# A nanobody against a GCN5-related N-acetyltransferase

The target, a GCN5-related N-acetyltransferase from Qipengyuania (possibly one domain of it): MSRENLVDQWFALTRERMPGLAEQRDWPVRMDHCFMRILLDNALGAKWNDEIPAPAYRNVPPEVIERAIALGEAAISGDEDLAELNRNSLGWRGKG

The starting nanobody: QVQLVESGGGLVQAGGSLRLSCAASGSTSSIHARGWYRQAPGKQRELVAVIISGRYTDYADSVEGRSTISSDNAKNTVYLQLSSLKPEDTAVYYCNAERWGSGDWYSYTDYWGQGTQVTVSS

A model of the two together, with the target as the first chain:
């Protein structure tokens, strides 16, 4: 997949699709940067900012972005629990 | 070839605001991302804000909620509005443009402006 296509898919997921569903799904977060945090942290199993410098779209390896997208799609379908992913992310960051 | 020219830097009191401008010229078709980075003395250059595909934005945590990146495609110009400025925002601010290649995933060309100094006094 080209960089343009993968990055566009990533931003569409985290900036448009997931925020647009958050109220309906009663998710614990509503804002686009929260979805990026949750998905990238879970794709790496750690605070992503400790591993990789910002911006994520430029510096995160494509296979990690693909895993993060798959987690987001699974959260939309209900195969993953976004609240649990959020707790994982906050736990790695010392917030939960 | 892409040339980037920054303007709008200067000395500002804490709590103040600035608007930085970056005009692009040359072969600007197929520029995929445009943004601002900054470098304070003794620190590595870091992201401030980026606009991707003229549509999606991303901000560094340190400026989230106090900065806005926007573009004027007719003028090939990108703007950064900074408000509630702090002494920690003192840095040289660099405009950036990225052209993404179709080859290796990490293949891309960066273009950089010369930098504009922003100094925030307490």
């Amino acid at each position: 997949m080209s960089r343009e296509n993968l990055v566009d898919q990533w931003f569409a997921l985290t900036r448009e699709r997931m925020p647009g569903l958050a109220e309906q799904r009663d998710w614990p977060v509503r804002m686009d940067h929260c979805f990026m945090r949750i998905l990238l942290d879970n794709a790496l199993g750690a605070k992503w900012n400790d591993e990789i410098p910002a911006p994520a779209y430029r510096n995160v390896p494509p296979e990690v972005i693909e895993r993060a997208i798959a987690l987001g799609e699974a959260a939309i379908s209900g195969d993953e629990d976004l609240a649990e992913l959020n707790r994982n992310s906050l736990g790695w960051r010392g917030k939960g | 070839q892409v040339q980037l020219v920054e303007s709008g830097g200067g000395l500002v009191q804490a709590g103040g605001s600035l608007r930085l401008s970056c005009a692009a010229s040359g072969s600007t078709s197929s520029i995929h991302a445009r943004g601002w980075y900054r470098q304070a003395p003794g620190k590595q250059r870091e992201l401030v804000a980026v606009i991707i595909s003229g549509r999606y934005t991303d901000y560094a945590d340190s400026v989230e909620g106090r900065s806005t990146i926007s573009s004027d495609n007719a003028k090939n110009t990108v703007y950064l509005q900074l408000s509630s400025l702090k002494p920690e925002d003192t840095a040289v601010y660099y405009c950036n443009a990225e052209r993404w290649g179709s080859g290796d995933w990490y293949s891309y060309t960066d273009y950089w402006g010369q930098g504009t100094q922003v100094t925030v006094s307490s």

The site spanned two main stretches of the target. A helix presented R3, E4, D8, R15 and E16 alongside the nonpolar V7 and F11, while a segment of loop and helix from A54 to I65 supplied Y57 and R58. The binder met them chiefly through its CDR2 and CDR3 loops. Residues are numbered sequentially along each chain, without an antibody numbering scheme.

Nothing was tested at the bench: all structures and effects on binding were computed.

## Round 1: I52L+Y56D

Binding was evaluated for I52L+Y56D, which was predicted to hurt it severely. In CDR2, I52 had rested against target F11 and Y57, while Y56 had covered F11, R15 and E16 and hydrogen-bonded to E16. The variant could not be placed reliably. Aspartate near E16 may have been repelled, but the reshaping of position 52 could also have mattered.

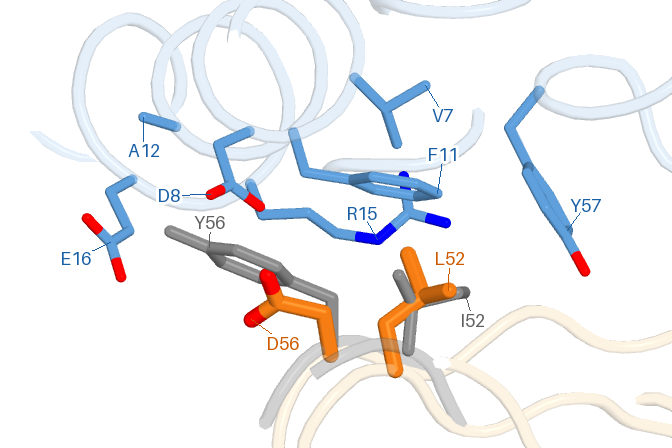
I52L+Y56D laid onto the earlier pose near target F11, R15, E16 and Y57, with old side chains gray, new ones orange and target residues blue. Here and below, any dashes link polar atoms that lie close in one sampled model; some don't hold up in repeat predictions, and the text doesn't count them.

## Round 2: I52T

Compared with the starting design, the binder carrying I52T showed a large loss of predicted affinity. No dependable binding arrangement emerged. Threonine keeps the branching of isoleucine but is smaller and polar, so it probably made a poor partner for the rings of target F11 and Y57.

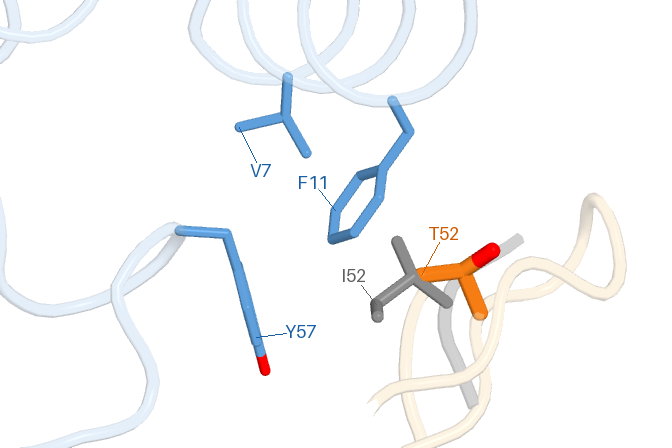
I52T laid onto the earlier pose, with target V7, F11 and Y57.

## Round 3: V50M+W100Q

Under V50M+W100Q, computed affinity fell sharply. V50 in CDR2 had sat against target Y57, which methionine only grazed. W100 in CDR3 had spanned target R3, E4, V7 and Y57, whereas glutamine merely brushed R3 and E4. Both mutations thus loosened the cover over Y57, and either could have been costly.

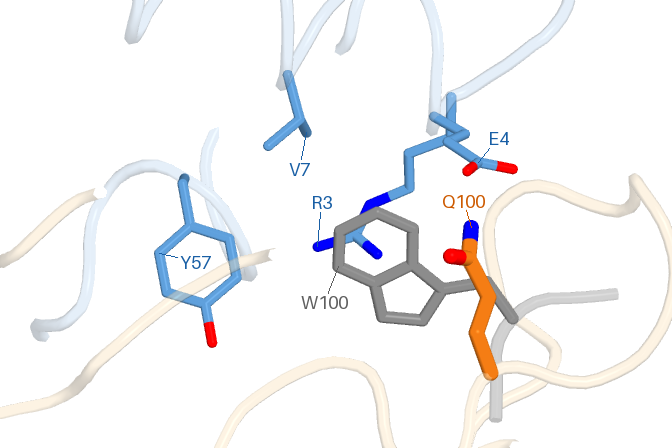
W100Q with target R3, E4, V7 and Y57.

## Round 4: S53R+G101D

S53R+G101D was predicted to help binding. In CDR2, the hydrogen bond from S53 to target D8 became a salt bridge, and the arginine also lay against E4, a good match for this acidic patch. In CDR3, G101 had made no lasting contact, but D101 formed a backbone hydrogen bond with target R3, as did the binder's S107. The credit could not be divided, and both mutations were carried forward.

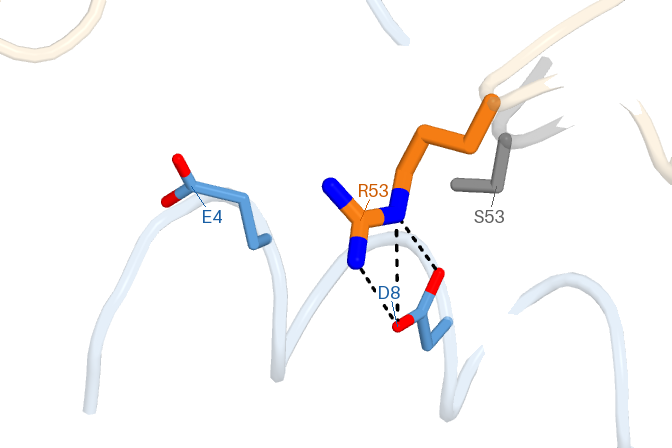
S53R with target E4 and D8.

## Round 5: R53L+E98L

Against the best design so far, the binder carrying R53L+E98L lost predicted affinity. L53 touched target E4, V7 and D8 but could not form the salt bridge. In CDR3, E98 had hydrogen-bonded to target Y57 and paired with R58, whereas leucine only leaned on R58. Nonpolar contact apparently did not make up for the lost polar bonds.

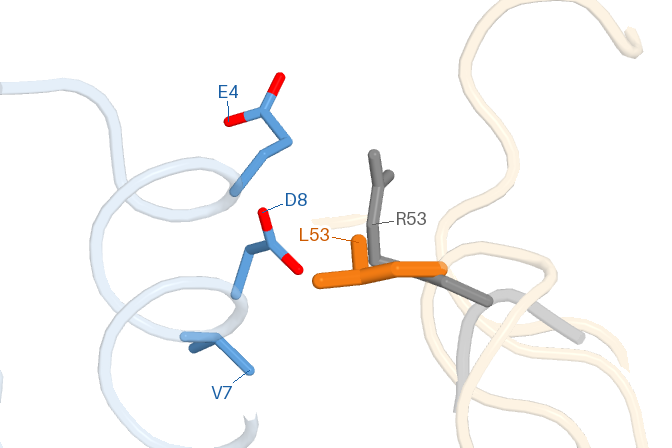
R53L with target E4, V7 and D8.

## Round 6: E98A+D110S

Under E98A+D110S, modelled affinity dropped steeply. Both CDR3 carboxylates had formed salt bridges with target R58, and neither alanine nor serine carries a charge. The complex became too uncertain to interpret, plausibly because R58 had lost its acidic partners.

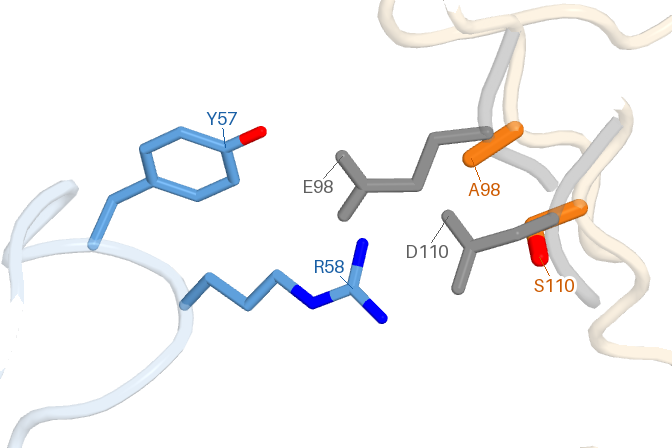
E98A+D110S laid onto the earlier pose, with target Y57 and R58.

## Round 7: R53P

R53P was predicted to damage binding badly. The arginine's contacts with target E4 and D8 disappeared, proline found no stable partner, and the binder docked differently. Besides removing the charge, proline restricts the backbone and may have distorted CDR2.

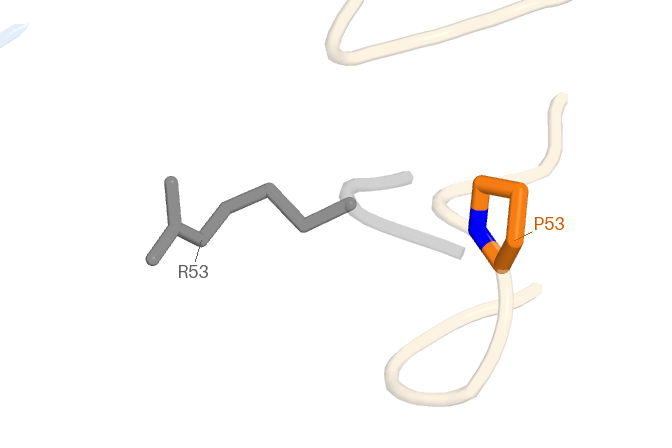
R53P, with the old binder laid onto the new pose.

## Round 8: H32N+A33G

Relative to the best design so far, H32N+A33G brought a large loss of computed affinity. In CDR1, H32 had hydrogen-bonded to target E4, and A33 had lightly touched target Y57. Neither replacement kept a contact, and the binder shifted. The smaller side chains, together with the flexibility of glycine, may have withdrawn support from the neighboring loops.

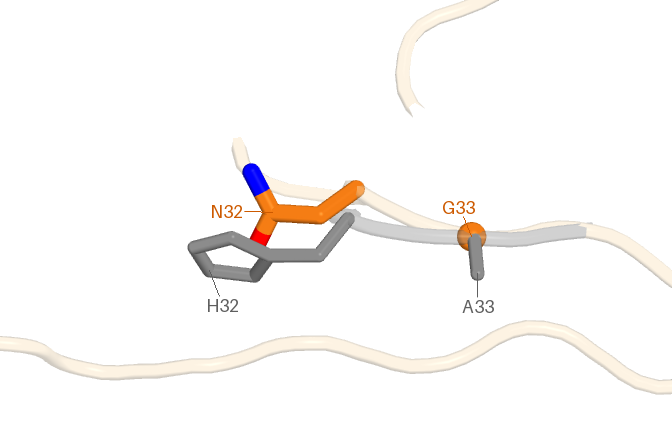
H32N+A33G, with the old binder laid onto the new pose.

## Round 9: Y56Q+E98I

Under Y56Q+E98I, predicted affinity went far down. Glutamine removed the ring that had lain over target F11, R15 and E16, and isoleucine removed the carboxylate serving target Y57 and R58. Both stretches of the site were affected at once, and no trustworthy placement was found.

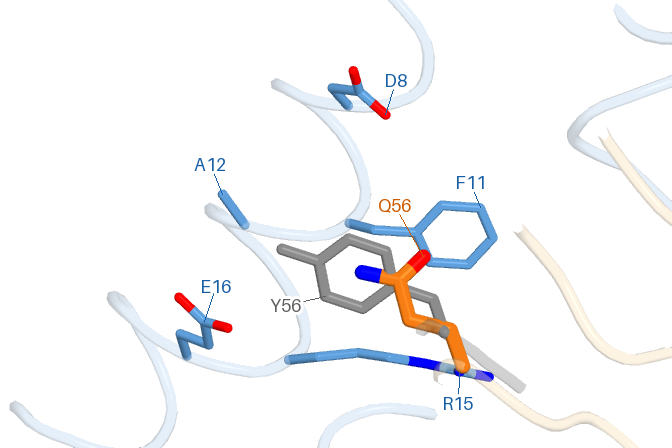
Y56Q with target D8, F11, A12, R15 and E16.

## Round 10: D58V+W100Q

Binding was evaluated for D58V+W100Q, which was predicted to weaken it greatly. The binder's D58, in CDR2, gave up its salt bridge with target R15 for a valine contact with F11. Q100 only skimmed target R3, leaving V7 and Y57 without the tryptophan. W100Q had now appeared in two large predicted losses, which cast suspicion on it without isolating it.

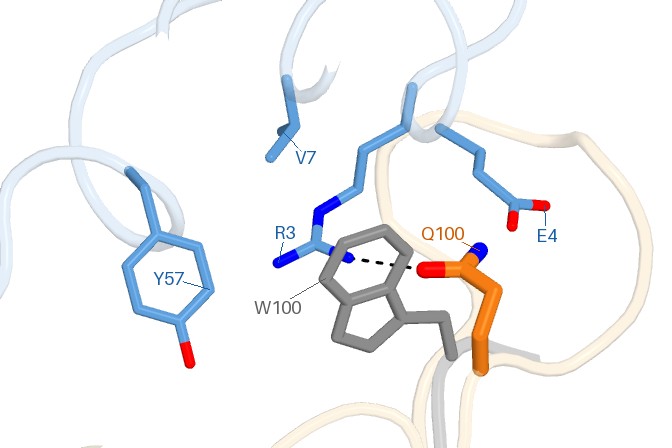
W100Q with target R3, E4, V7 and Y57.

## Round 11: W105Y+Y106L

Compared with the best design so far, the binder carrying W105Y+Y106L showed lower predicted affinity. In CDR3, Y105 kept the backbone hydrogen bond to target R3 and the contact with P62, but lacked the tryptophan's reach to L6 and V7. L106 settled against P62, replacing the tyrosine's scattered light contacts. The binder's D101 and S107 lost their backbone bonds with R3, suggesting a disturbed loop.

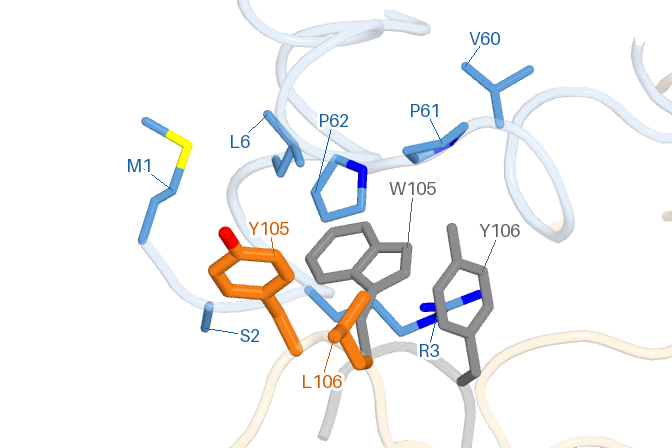
W105Y+Y106L near target R3, L6, V60, P61 and P62.

## Round 12: Y108R

Under Y108R, computed affinity went up. Like the tyrosine before it, this CDR3 arginine lay against target R58, although it now brought like charges together. The binder's W105 also gained contact with target I65. These contacts did not clearly explain the gain, though the binder's E98 and D110 may have tempered the repulsion. Y108R was carried forward.

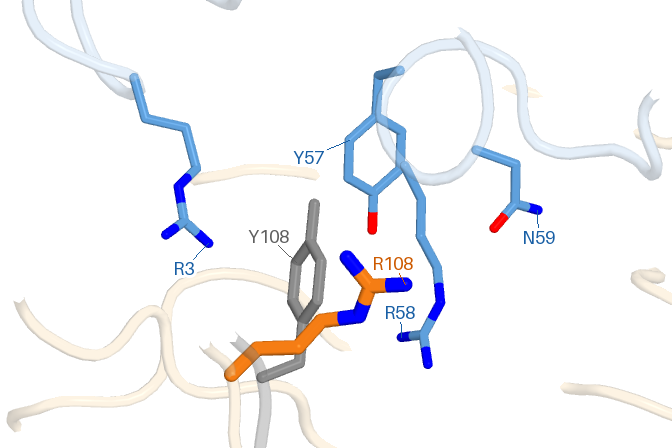
Y108R with target R3, Y57, R58 and N59.

## Round 13: Y106L

Y106L on its own was predicted to hurt binding greatly. The tyrosine had only brushed target R3, P61 and P62, and leucine retained a faint touch on R3. Yet the binder's D101, D104 and S107 all lost their backbone hydrogen bonds with R3. Y106 therefore seemed to hold CDR3 in shape, and its replacement may also have contributed in round 11.

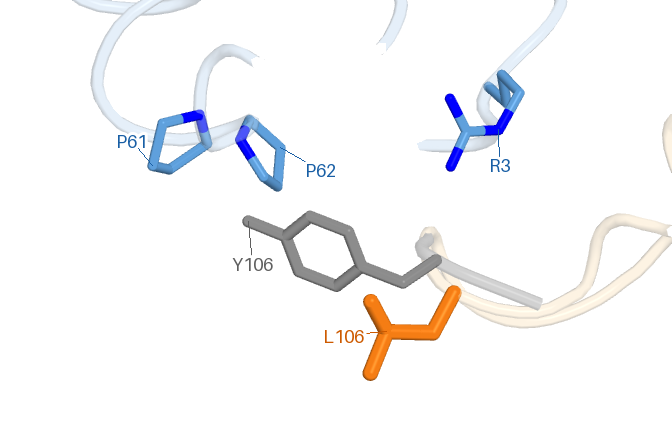
Y106L with target R3, P61 and P62.

## Round 14: Y56W

Against the best design so far, the binder carrying Y56W gained predicted affinity. Tryptophan kept the contacts with target F11, R15 and E16, added A12, and hydrogen-bonded to D8 instead of E16. The larger ring probably covered the helix more fully while still offering a donor to an acidic neighbor. Y56W was carried forward.

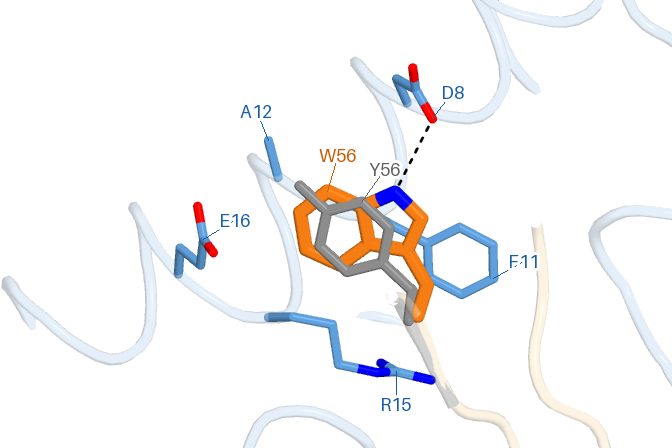
Y56W with target D8, F11, A12, R15 and E16.

## Round 15: R53Y+R108E

Under R53Y+R108E, modelled affinity fell heavily. R53 had paired with target D8, and R108 had by now acquired a hydrogen bond to the backbone of target R58. In the variant the binder moved: Y53 grazed target M31, and E108 paired with target R93 instead of R58. Charge reversal might have looked attractive beside R3 and R58, but in this combination it did not preserve the interface.

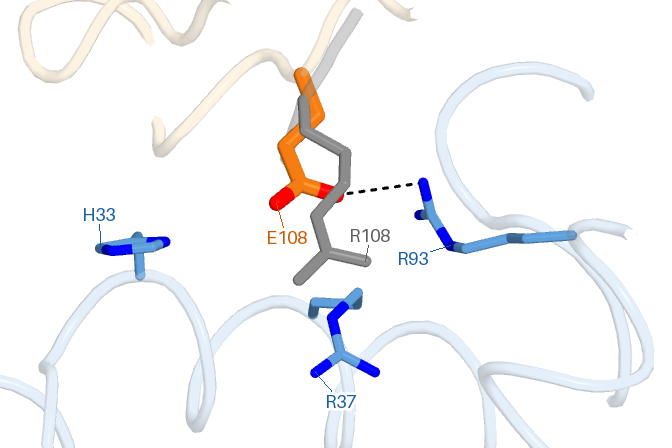
R108E near target H33, R37 and R93, with the old binder laid onto the new pose.

## Round 16: R55M+E98K

Binding was evaluated for R55M+E98K, which was predicted to impair it severely. Methionine removed the charge with which R55, in CDR2, had paired with target E16. Lysine put a positive charge where E98 had paired with target R58. Either could have accounted for the lack of a credible modelled complex.

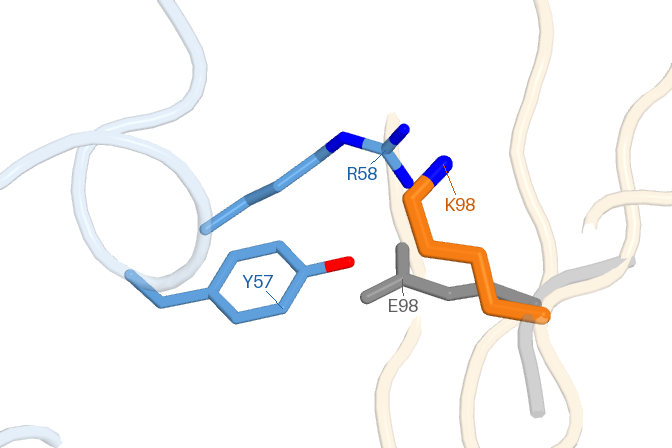
E98K laid onto the earlier pose, with target Y57 and R58.

## Round 17: D101T

Relative to the best design so far, the binder carrying D101T showed essentially no change in predicted affinity. Threonine lost the backbone hydrogen bond with target R3, but the neighboring binder residue S102 gained one. The loop apparently could hold R3 without an aspartate here. D101 was retained.

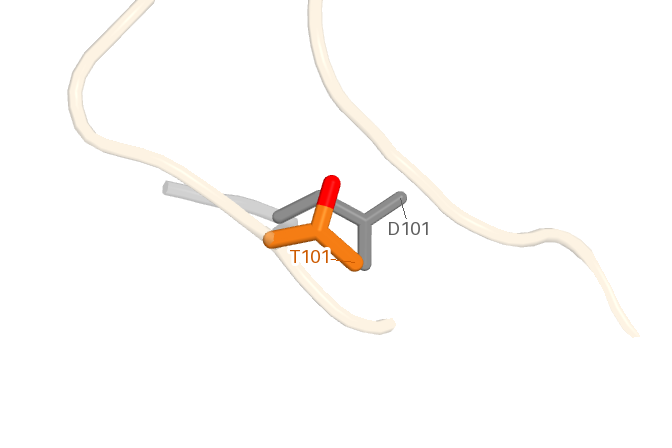
D101T in the binder.

## Round 18: R108P

Under R108P, computed affinity went down. Proline made only glancing contact with target R3 and R58 and lost the hydrogen bond to the R58 backbone. The binder's D101 and D104 released R3, and W105 left target I65. The short, rigid residue probably altered how CDR3 lay on the target.

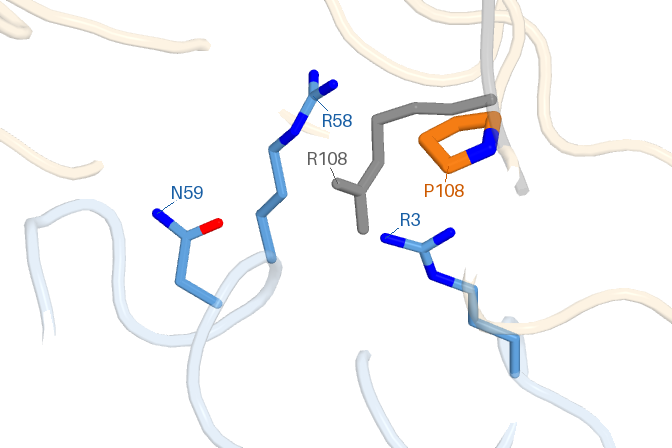
R108P with target R3, R58 and N59.

## The final design

The best design overall carried S53R+Y56W+G101D+Y108R. It was predicted to bind far better than the starting nanobody, and its interface was modelled with confidence.

Its sequence: QVQLVESGGGLVQAGGSLRLSCAASGSTSSIHARGWYRQAPGKQRELVAVIIRGRWTDYADSVEGRSTISSDNAKNTVYLQLSSLKPEDTAVYYCNAERWDSGDWYSRTDYWGQGTQVTVSS

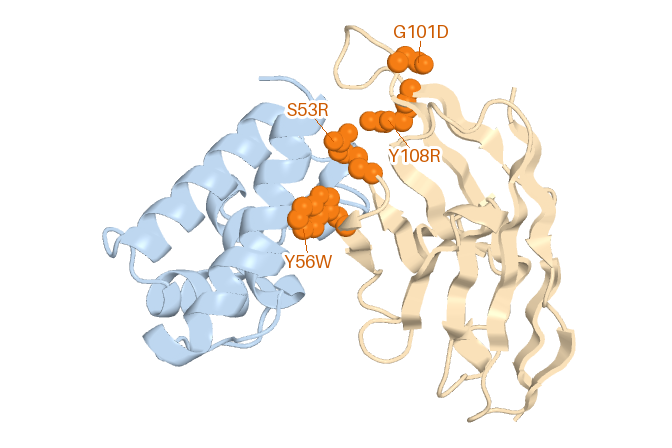
The final complex, with the target pale blue, the binder pale orange and the side chains that differ from the start as orange spheres.

## What this target wants from a binder

Along the target's first helix, the predictions favored a hydrophobic CDR2 center surrounded by complementary charges. Binder I52 lay against target F11 and Y57, and tryptophan was preferred to tyrosine at position 56. Binder R53, R55 and D58 paired with target D8, E16 and R15, respectively, although R55 and D58 were only changed alongside other mutations.

Around target Y57 and R58, the predictions favored keeping binder V50 and the acidic E98 and D110. Every variant lacking E98 fared worse, though each carried a second mutation. Position 108 did best with arginine despite the nearby positive charges, so charge matching alone was an incomplete guide.

Around target R3, they favored a CDR3 shaped for backbone hydrogen bonding, with W100 and W105 covering the nonpolar surface near V7 and Y106 apparently supporting the loop. Position 101 accepted either aspartate or threonine.

The predictions argued against threonine at 52, leucine at 106 and proline at 53 or 108. They also disfavored combinations that shrank the large aromatics, removed salt bridges or trimmed binder H32 and A33. Even a residue that scarcely touched the target could be costly to replace.